Side-chain replacements in a nanobody against acyl carrier protein

The starting design is a 122-residue nanobody, modelled with all three CDR loops against a largely helical face of an acyl carrier protein from Propionibacteriaceae.

Target sequence: MASTEEIRVDLAEIVNDVAGVAAEDVQLDKSFVDDLGVDSLSMVEIIYACEDKFGVSIPDEDSKNLKTVGDAVAYIERAQA

Starting nanobody: QVQLQESGGGLVQAGGSLRLSCAVSGSFRLILETDWYRQAPGKQRELVASLDMFLPTEYADSVKGRFTITRDNAKNTVYLQMNSLKPEDTAVYYCHAVAFLSSGPGRGYDYWGQGTQVTVSS

Modelled complex:
């Protein structure tokens, strides 16, 4: 099982690749939209890349609740368990 | 392929109400955004209302408090409830969506309906 920090680092790379946000800015307390400036189209692309990278399912109703980086990491941790 | 079909347009007297429907069909994984635009003769197409999965619902200033956009996920249908209609609301109303397809690259594409005429008489 990947640790919280391992998941965050991998997620930061995805966010950088999709939305151009510096990987070091992708911290657990940051909001994708409000803090990191990720637009809604990029949010979907990030979610799909996360499903592929981490081997998890992130249905639409769960996706819209992933407001912060920490939310996403916690979801992935639970889905991998 | 995603298709958008508007309905519910027509002729109504000022002060009346109409509800427009936009049925979304086809092979899609996710509808990210659904919008209503309108275009009056001789004018540019303008955004009326926008419903997005992640962002707050938006309305044009000219329709705030009178129009409401909603979505029925079970029917894949978006509605525009138009109340207190004015002659200035006369236009062709277009449904627009940003959708991700069931197969193919993981990117969003724009789709447009053919439009439905709304005419508000004095």
């Amino acid at each position: 099982m990947a640790s919280t920090e391992e998941i965050r680092v991998d997620l930061a790379e995805i966010v950088n690749d999709v939305a151009g946000v510096a990987a070091e800015d992708v911290q657990l307390d940051k909001s994708f939209v409000d803090d990191l400036g990720v637009d809604s189209l990029s949010m979907v692309e990030i979610i799909y890349a996360c499903e592929d990278k981490f081997g998890v399912s992130i249905p639409d109703e769960d996706s819209k609740n992933l407001k912060t980086v920490g939310d996403a990491v916690a979801y992935i941790e639970r889905a991998q368990a | 392929q995603v298709q958008l079909q508007e309905s519910g347009g027509g002729l109504v007297q000022a002060g009346g109400s109409l509800r427009l429907s936009c049925a979304v069909s086809g092979s899609f994984r996710l509808i990210l955004e659904t919008d209503w635009y309108r275009q009056a003769p001789g004018k540019q197409r303008e955004l009326v209302a926008s419903l997005d999965m992640f962002l707050p619902t938006e309305y044009a200033d000219s329709v705030k408090g009178r129009f409401t956009i909603t979505r029925d996920n079970a029917k894949n249908t978006v509605y525009l409830q138009m109340n207190s209609l004015k002659p200035e609301d006369t236009a062709v109303y277009y449904c627009h969506a940003v959708a991700f397809l069931s197969s193919g690259p993981g990117r969003g594409y724009d789709y447009w309906g053919q439009g439905t005429q709304v005419t508000v008489s004095s």

Nothing here is measured: both the structures and the effects on binding are computed predictions. Numbering runs sequentially along each chain and follows no antibody scheme.

In CDR1, R29 lies against target Y48, hydrogen-bonds to it and forms a salt bridge with target E51. Binder L30 contacts target V44 and D60, while L32 covers target S40, L41 and V44. In CDR2, D52 hydrogen-bonds to target S40, L55 rests on that serine, F54 meets target S40, M43 and I47, and M53 reaches target D60 and K64. CDR3 contributes F100, which sits across target L41, V44 and Y48.

1. Following L30K in CDR1, the complex shows impaired predicted binding. The leucine sits against target V44 and D60, and the variant cannot be placed reliably enough to compare contacts. Lysine might look like a partner for the aspartate, but its charge is probably a poor neighbor for the valine. L30 stays.

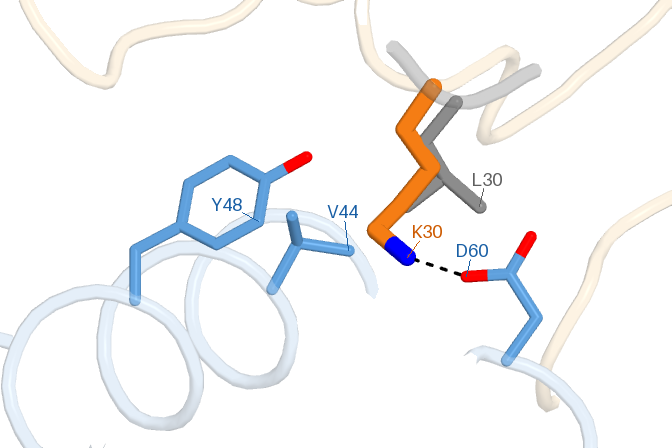
L30K beside target V44, Y48 and D60, with the old side chain in gray, the new one in orange and target residues in blue. These views use one predicted model apiece and draw its polar contacts as dashes; a bond that most other predictions lack is treated as absent in the text.

2. In the R29K variant, predicted recognition of the target is intact. Lysine still lies against target Y48, although it lacks arginine's hydrogen bond to that residue and the salt bridge to target E51. Those particular bonds therefore seem dispensable here. With no clear gain, R29 is retained.

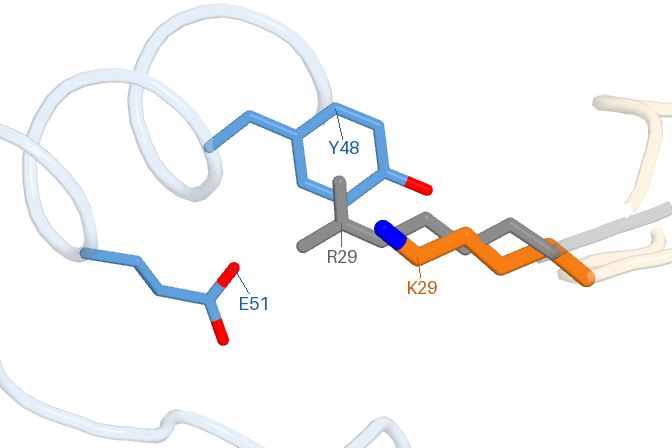
R29K with target Y48 and E51.

3. F100R in CDR3 is expected to weaken binding greatly. Phenylalanine covers the largely nonpolar patch of target L41, V44 and Y48, where a charged group would probably be costly to bury. The variant has no dependable bound arrangement and is dropped.

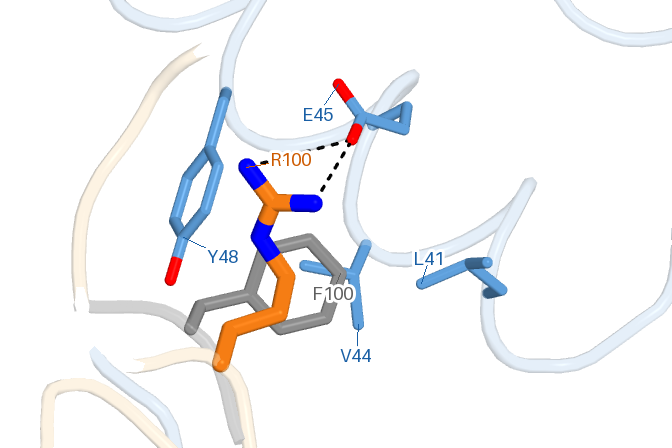
F100R alongside target L41, V44, E45 and Y48.

4. Following L30R, the modelled complex shows severely impaired binding. As with lysine, the nanobody's placement becomes uncertain, so there is no telling what replaces leucine's contacts with target V44 and D60. Both results suggest that a compact hydrophobic side chain suits this spot better than a long cationic one. Leucine is kept.

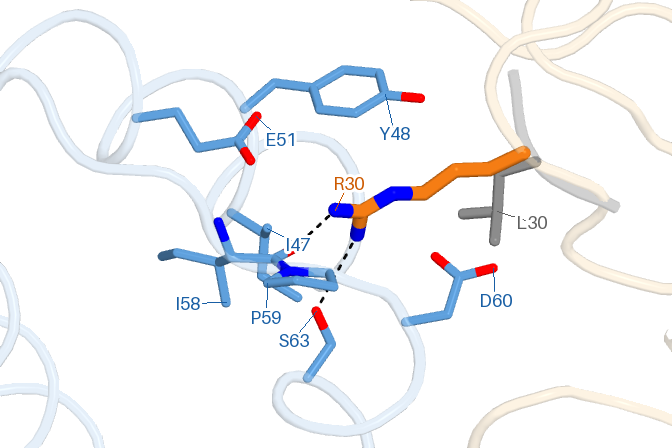
L30R with target I47, Y48, E51, I58, P59, D60 and S63.

5. In the variant combining R29M and binder D52T, predicted recognition is far poorer. The replacements remove the arginine that bonds to target Y48 and E51 and the carboxylate that bonds to target S40. Either loss could matter, but they come together and yield no trustworthy structure, so their effects cannot be separated. Neither is carried forward.

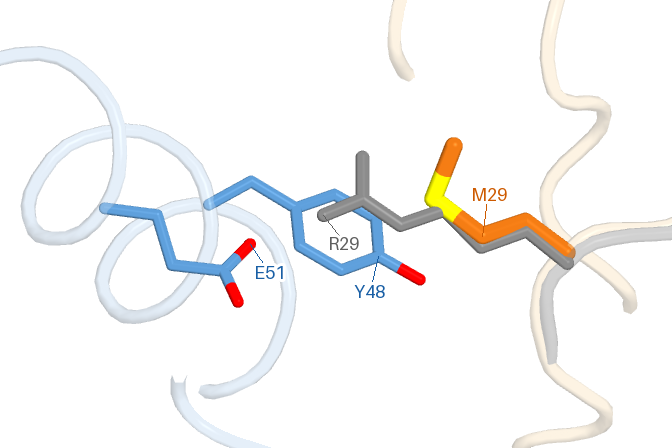
R29M near target Y48 and E51, with the variant superimposed on the earlier design's pose.

6. G108I in CDR3 is expected to leave binding about as it is. Glycine only grazes target L41, whereas isoleucine settles against it in a natural hydrophobic pairing. Elsewhere, binder R29 loses its hydrogen bond to target Y48 and binder M53 loses contact with target K64, which may offset the gain. Glycine stays.

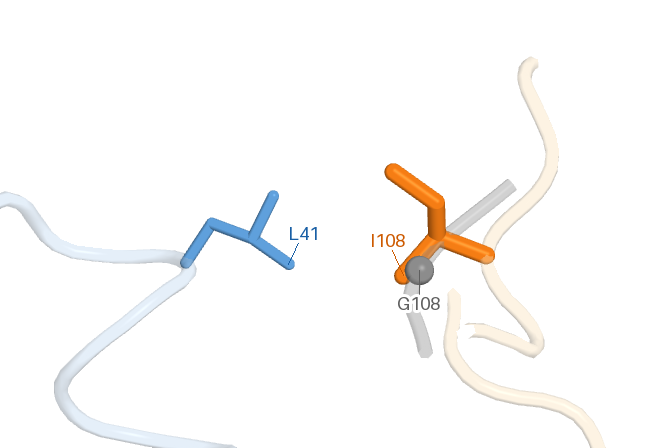
G108I next to target L41.

7. Following G108K, the complex shows essentially unchanged computed binding. Lysine also leans on target L41, presumably through its hydrocarbon stem. The same R29 and M53 contacts disappear as with isoleucine, although binder R29 gains a salt bridge to target D60. This looks like another even exchange, and the starting nanobody remains the best design so far.

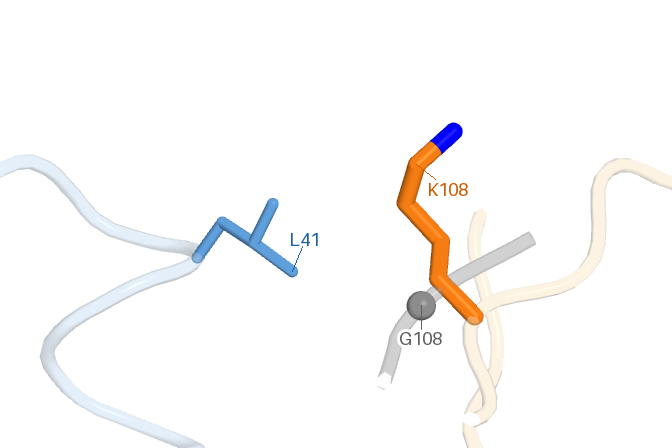
G108K next to target L41.

8. In the R29L variant, predicted recognition is much poorer. Leucine cannot reproduce arginine's polar bonds to target Y48 and E51, and no reliable placement emerges. Since lysine is tolerated while leucine and the methionine-containing pair fare badly, position 29 probably needs a positive charge near this acidic surface. R29 is kept.

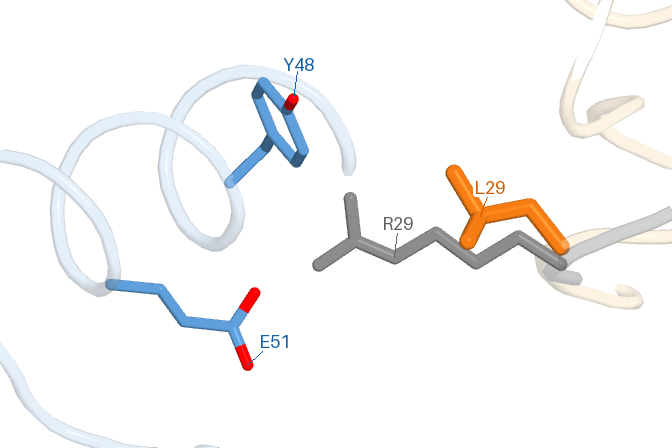
R29L with target Y48 and E51.

9. R29K together with binder D52E is expected to weaken binding. Lysine again keeps only the packing against target Y48, and the longer glutamate brushes target S40 without the original hydrogen bond. Binder L30, F54 and L55 lose contact with target D60, I47 and S40, respectively, while the backbone of binder G108 gains a hydrogen bond to target E45. Because R29K alone is neutral, the likely cause is D52E, by itself or in combination. The pair is discarded.

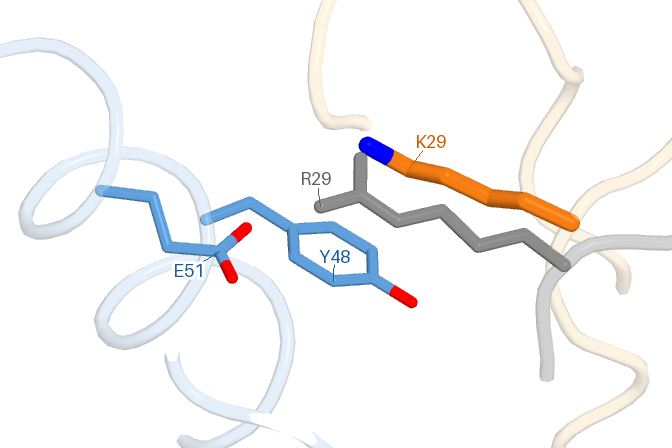
The R29K replacement of this pair, with target Y48 and E51.

10. Following S103R in CDR3, the complex shows improved predicted binding. Serine makes no lasting contact, but arginine reaches target Y48, lies against it and hydrogen-bonds to its backbone. It also forms salt bridges with target E51 and the target's own D52. Its length and charge appear to suit this acidic stretch of helix well enough to outweigh two losses at target Y48: the hydrogen bond from binder R29 and the packing of binder F100. This becomes the best design so far.

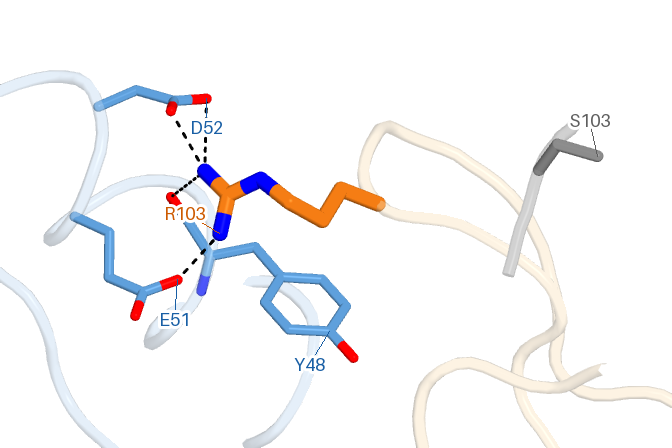
S103R with target Y48, E51 and D52, the old binder superimposed on the new pose.

11. In the P105D variant, built on S103R, modelled recognition is intact. Neither proline nor aspartate at this CDR3 position holds a consistent contact with the target, which fits the lack of a clear effect. The design carried forward still has only S103R.

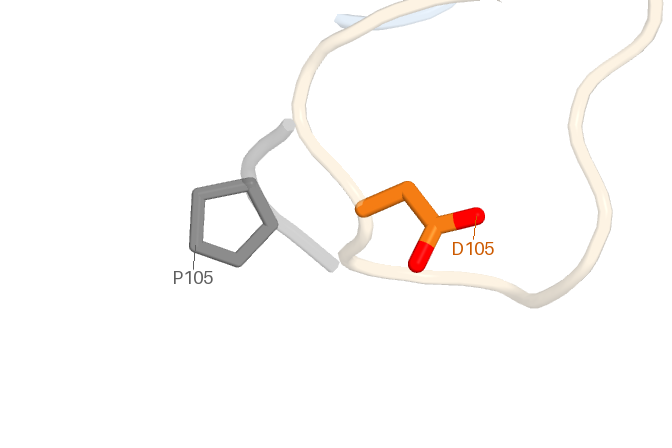
P105D with the old binder superimposed on the new pose and no target residue near enough to draw.

12. G106P in CDR3 is expected to weaken binding. Glycine skims target E45, and proline makes only glancing contact with target E45 and Y48. Binder F100 regains target Y48, but binder R103 loses its salt bridge to target E51. Proline's restricted backbone may bend the loop in a way that serves the arginine less well. G106 stays.

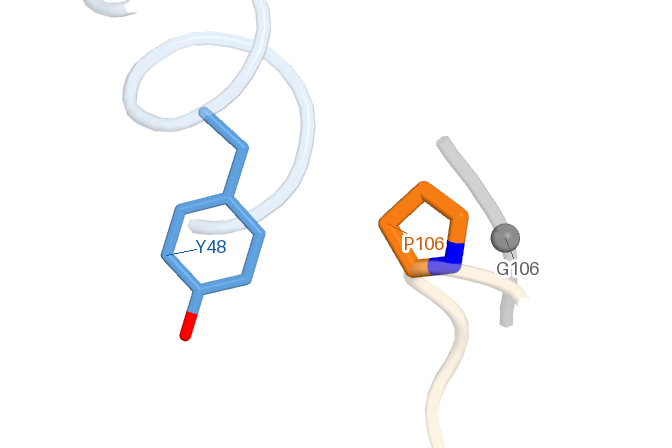
G106P near target Y48, with the old binder superimposed on the new pose.

13. Following L30R, now in the S103R background, the complex shows impaired predicted binding. This time the contacts can be read. Arginine gives up target V44, lies against target Y48 and D60, forms salt bridges with E51 and D60, and hydrogen-bonds to target S63 and the backbone of I58. These added bonds do not explain the decline, though losing the valine contact and stripping water from charged groups may cost more than they repay. L30 is retained.

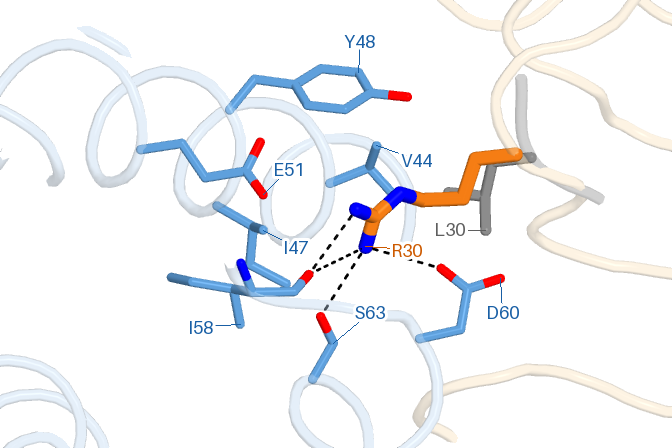
L30R among target V44, I47, Y48, E51, I58, D60 and S63.

14. In the variant with D52S and M53Q in CDR2, predicted recognition is poorer. The shorter serine loses the hydrogen bond to target S40 and finds no stable substitute. Glutamine keeps methionine's contact with target K64 and hydrogen-bonds to target S63 and the backbone of D60. The missing bond to S40 is a plausible cause, but neither replacement is tested alone. Both are dropped.

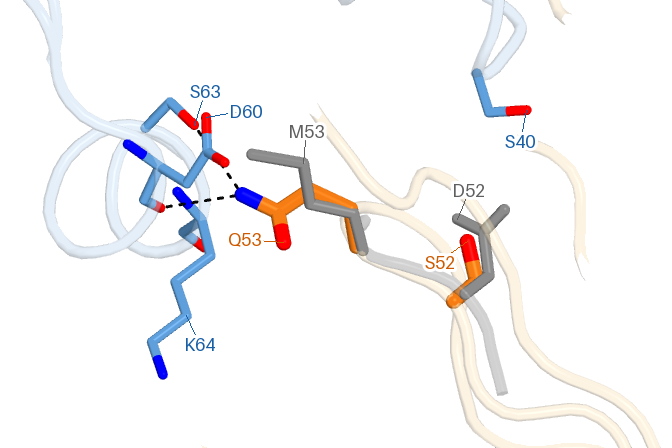
Binder M53Q and D52S with target S40, D60, S63 and K64.

15. F100M combined with G108T is expected to improve binding. Methionine preserves the nonpolar contacts with target L41 and V44, and threonine rests against L41 where glycine hardly reaches it. Binder R29 recovers its hydrogen bond to target Y48 and binder F54 picks up target V44, while binder L32 and L55 come away from target S40. A flexible methionine and a fuller side chain at 108 may fit this patch more closely, but the credit belongs to the pair. Both join S103R in the best design so far.

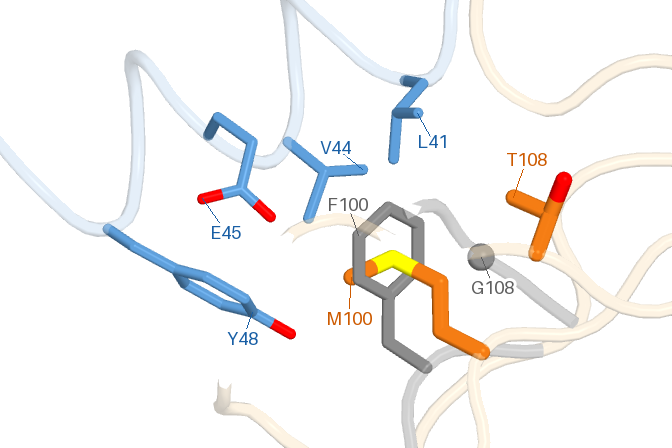
F100M and G108T with target L41, V44, E45 and Y48.

16. Following P105D on this updated design, the complex shows improved computed binding. Proline has no persistent contact, and aspartate only grazes target E45, a like charge, so direct contacts do not explain the gain. Binder M100 trades target L41 for Y48, which hints at an adjustment of the loop. The replacement is kept, and its earlier neutral result suggests that its value depends on the neighboring CDR3 residues.

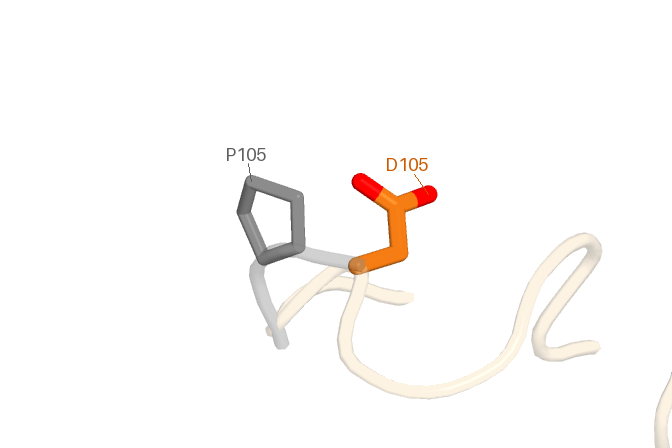
P105D, with no target residue near enough to draw.

17. In the R103V variant, predicted recognition is far poorer. Valine still contacts target Y48, but cannot make the hydrogen bond to its backbone or the salt bridges to target E51 and D52. Arginine's value therefore seems to lie mainly in its charged, hydrogen-bonding tip. R103 stays.

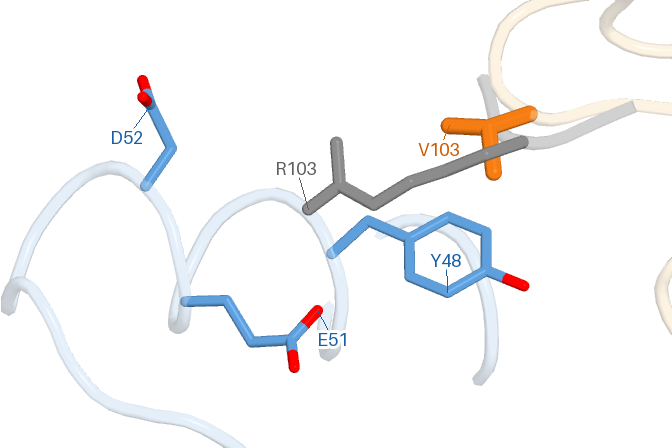
R103V with target Y48, E51 and D52.

The best design overall is variant 16, which carries F100M, S103R, P105D and G108T, all in CDR3. It is predicted to bind far better than the start, and its interface is modelled with confidence.

Final sequence: QVQLQESGGGLVQAGGSLRLSCAVSGSFRLILETDWYRQAPGKQRELVASLDMFLPTEYADSVKGRFTITRDNAKNTVYLQMNSLKPEDTAVYYCHAVAMLSRGDGRTYDYWGQGTQVTVSS

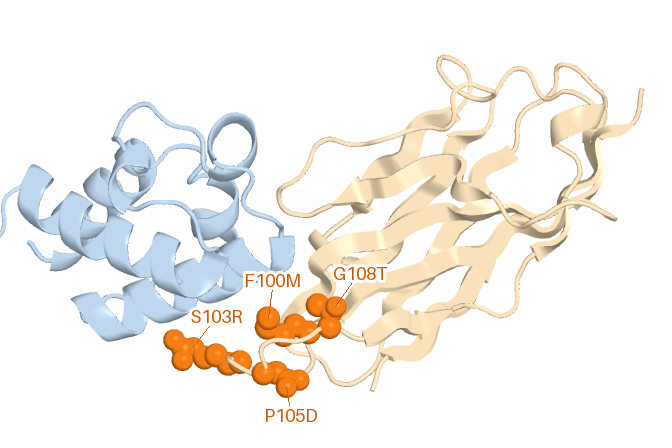
The whole final complex, with the target in pale blue, the binder in pale orange and the side chains that differ from the start as orange spheres.

The predictions favor a binder that covers the target's hydrophobic patch with nonpolar side chains. In the final model, binder L30 meets target V44, L32 meets S40 and L41, F54 meets S40, M43, V44 and I47, and M100 meets V44 and Y48. Around these, binder M53 rests on target D60 and K64, L55 on target V33, and T108 on target L41. Binder M100 and T108 are supported as a pair, and D105 helps only once they are present.

The predictions also favor long, positively charged side chains at two binder positions. R103 engages target Y48, E51 and D52, while R29, where lysine is tolerated in the starting design, ends up bonded to target Y48 and D60. Aspartate remains the safest choice at binder position 52, where it hydrogen-bonds to target S40, although its alternatives appear only in paired replacements.

They disfavor positive charge at binder position 30, arginine at 100, aliphatic side chains at 29 or 103, and proline at 106. Acidic as this target is, added positive charge is predicted to help where it reaches carboxylates without replacing a side chain that covers the hydrophobic patch.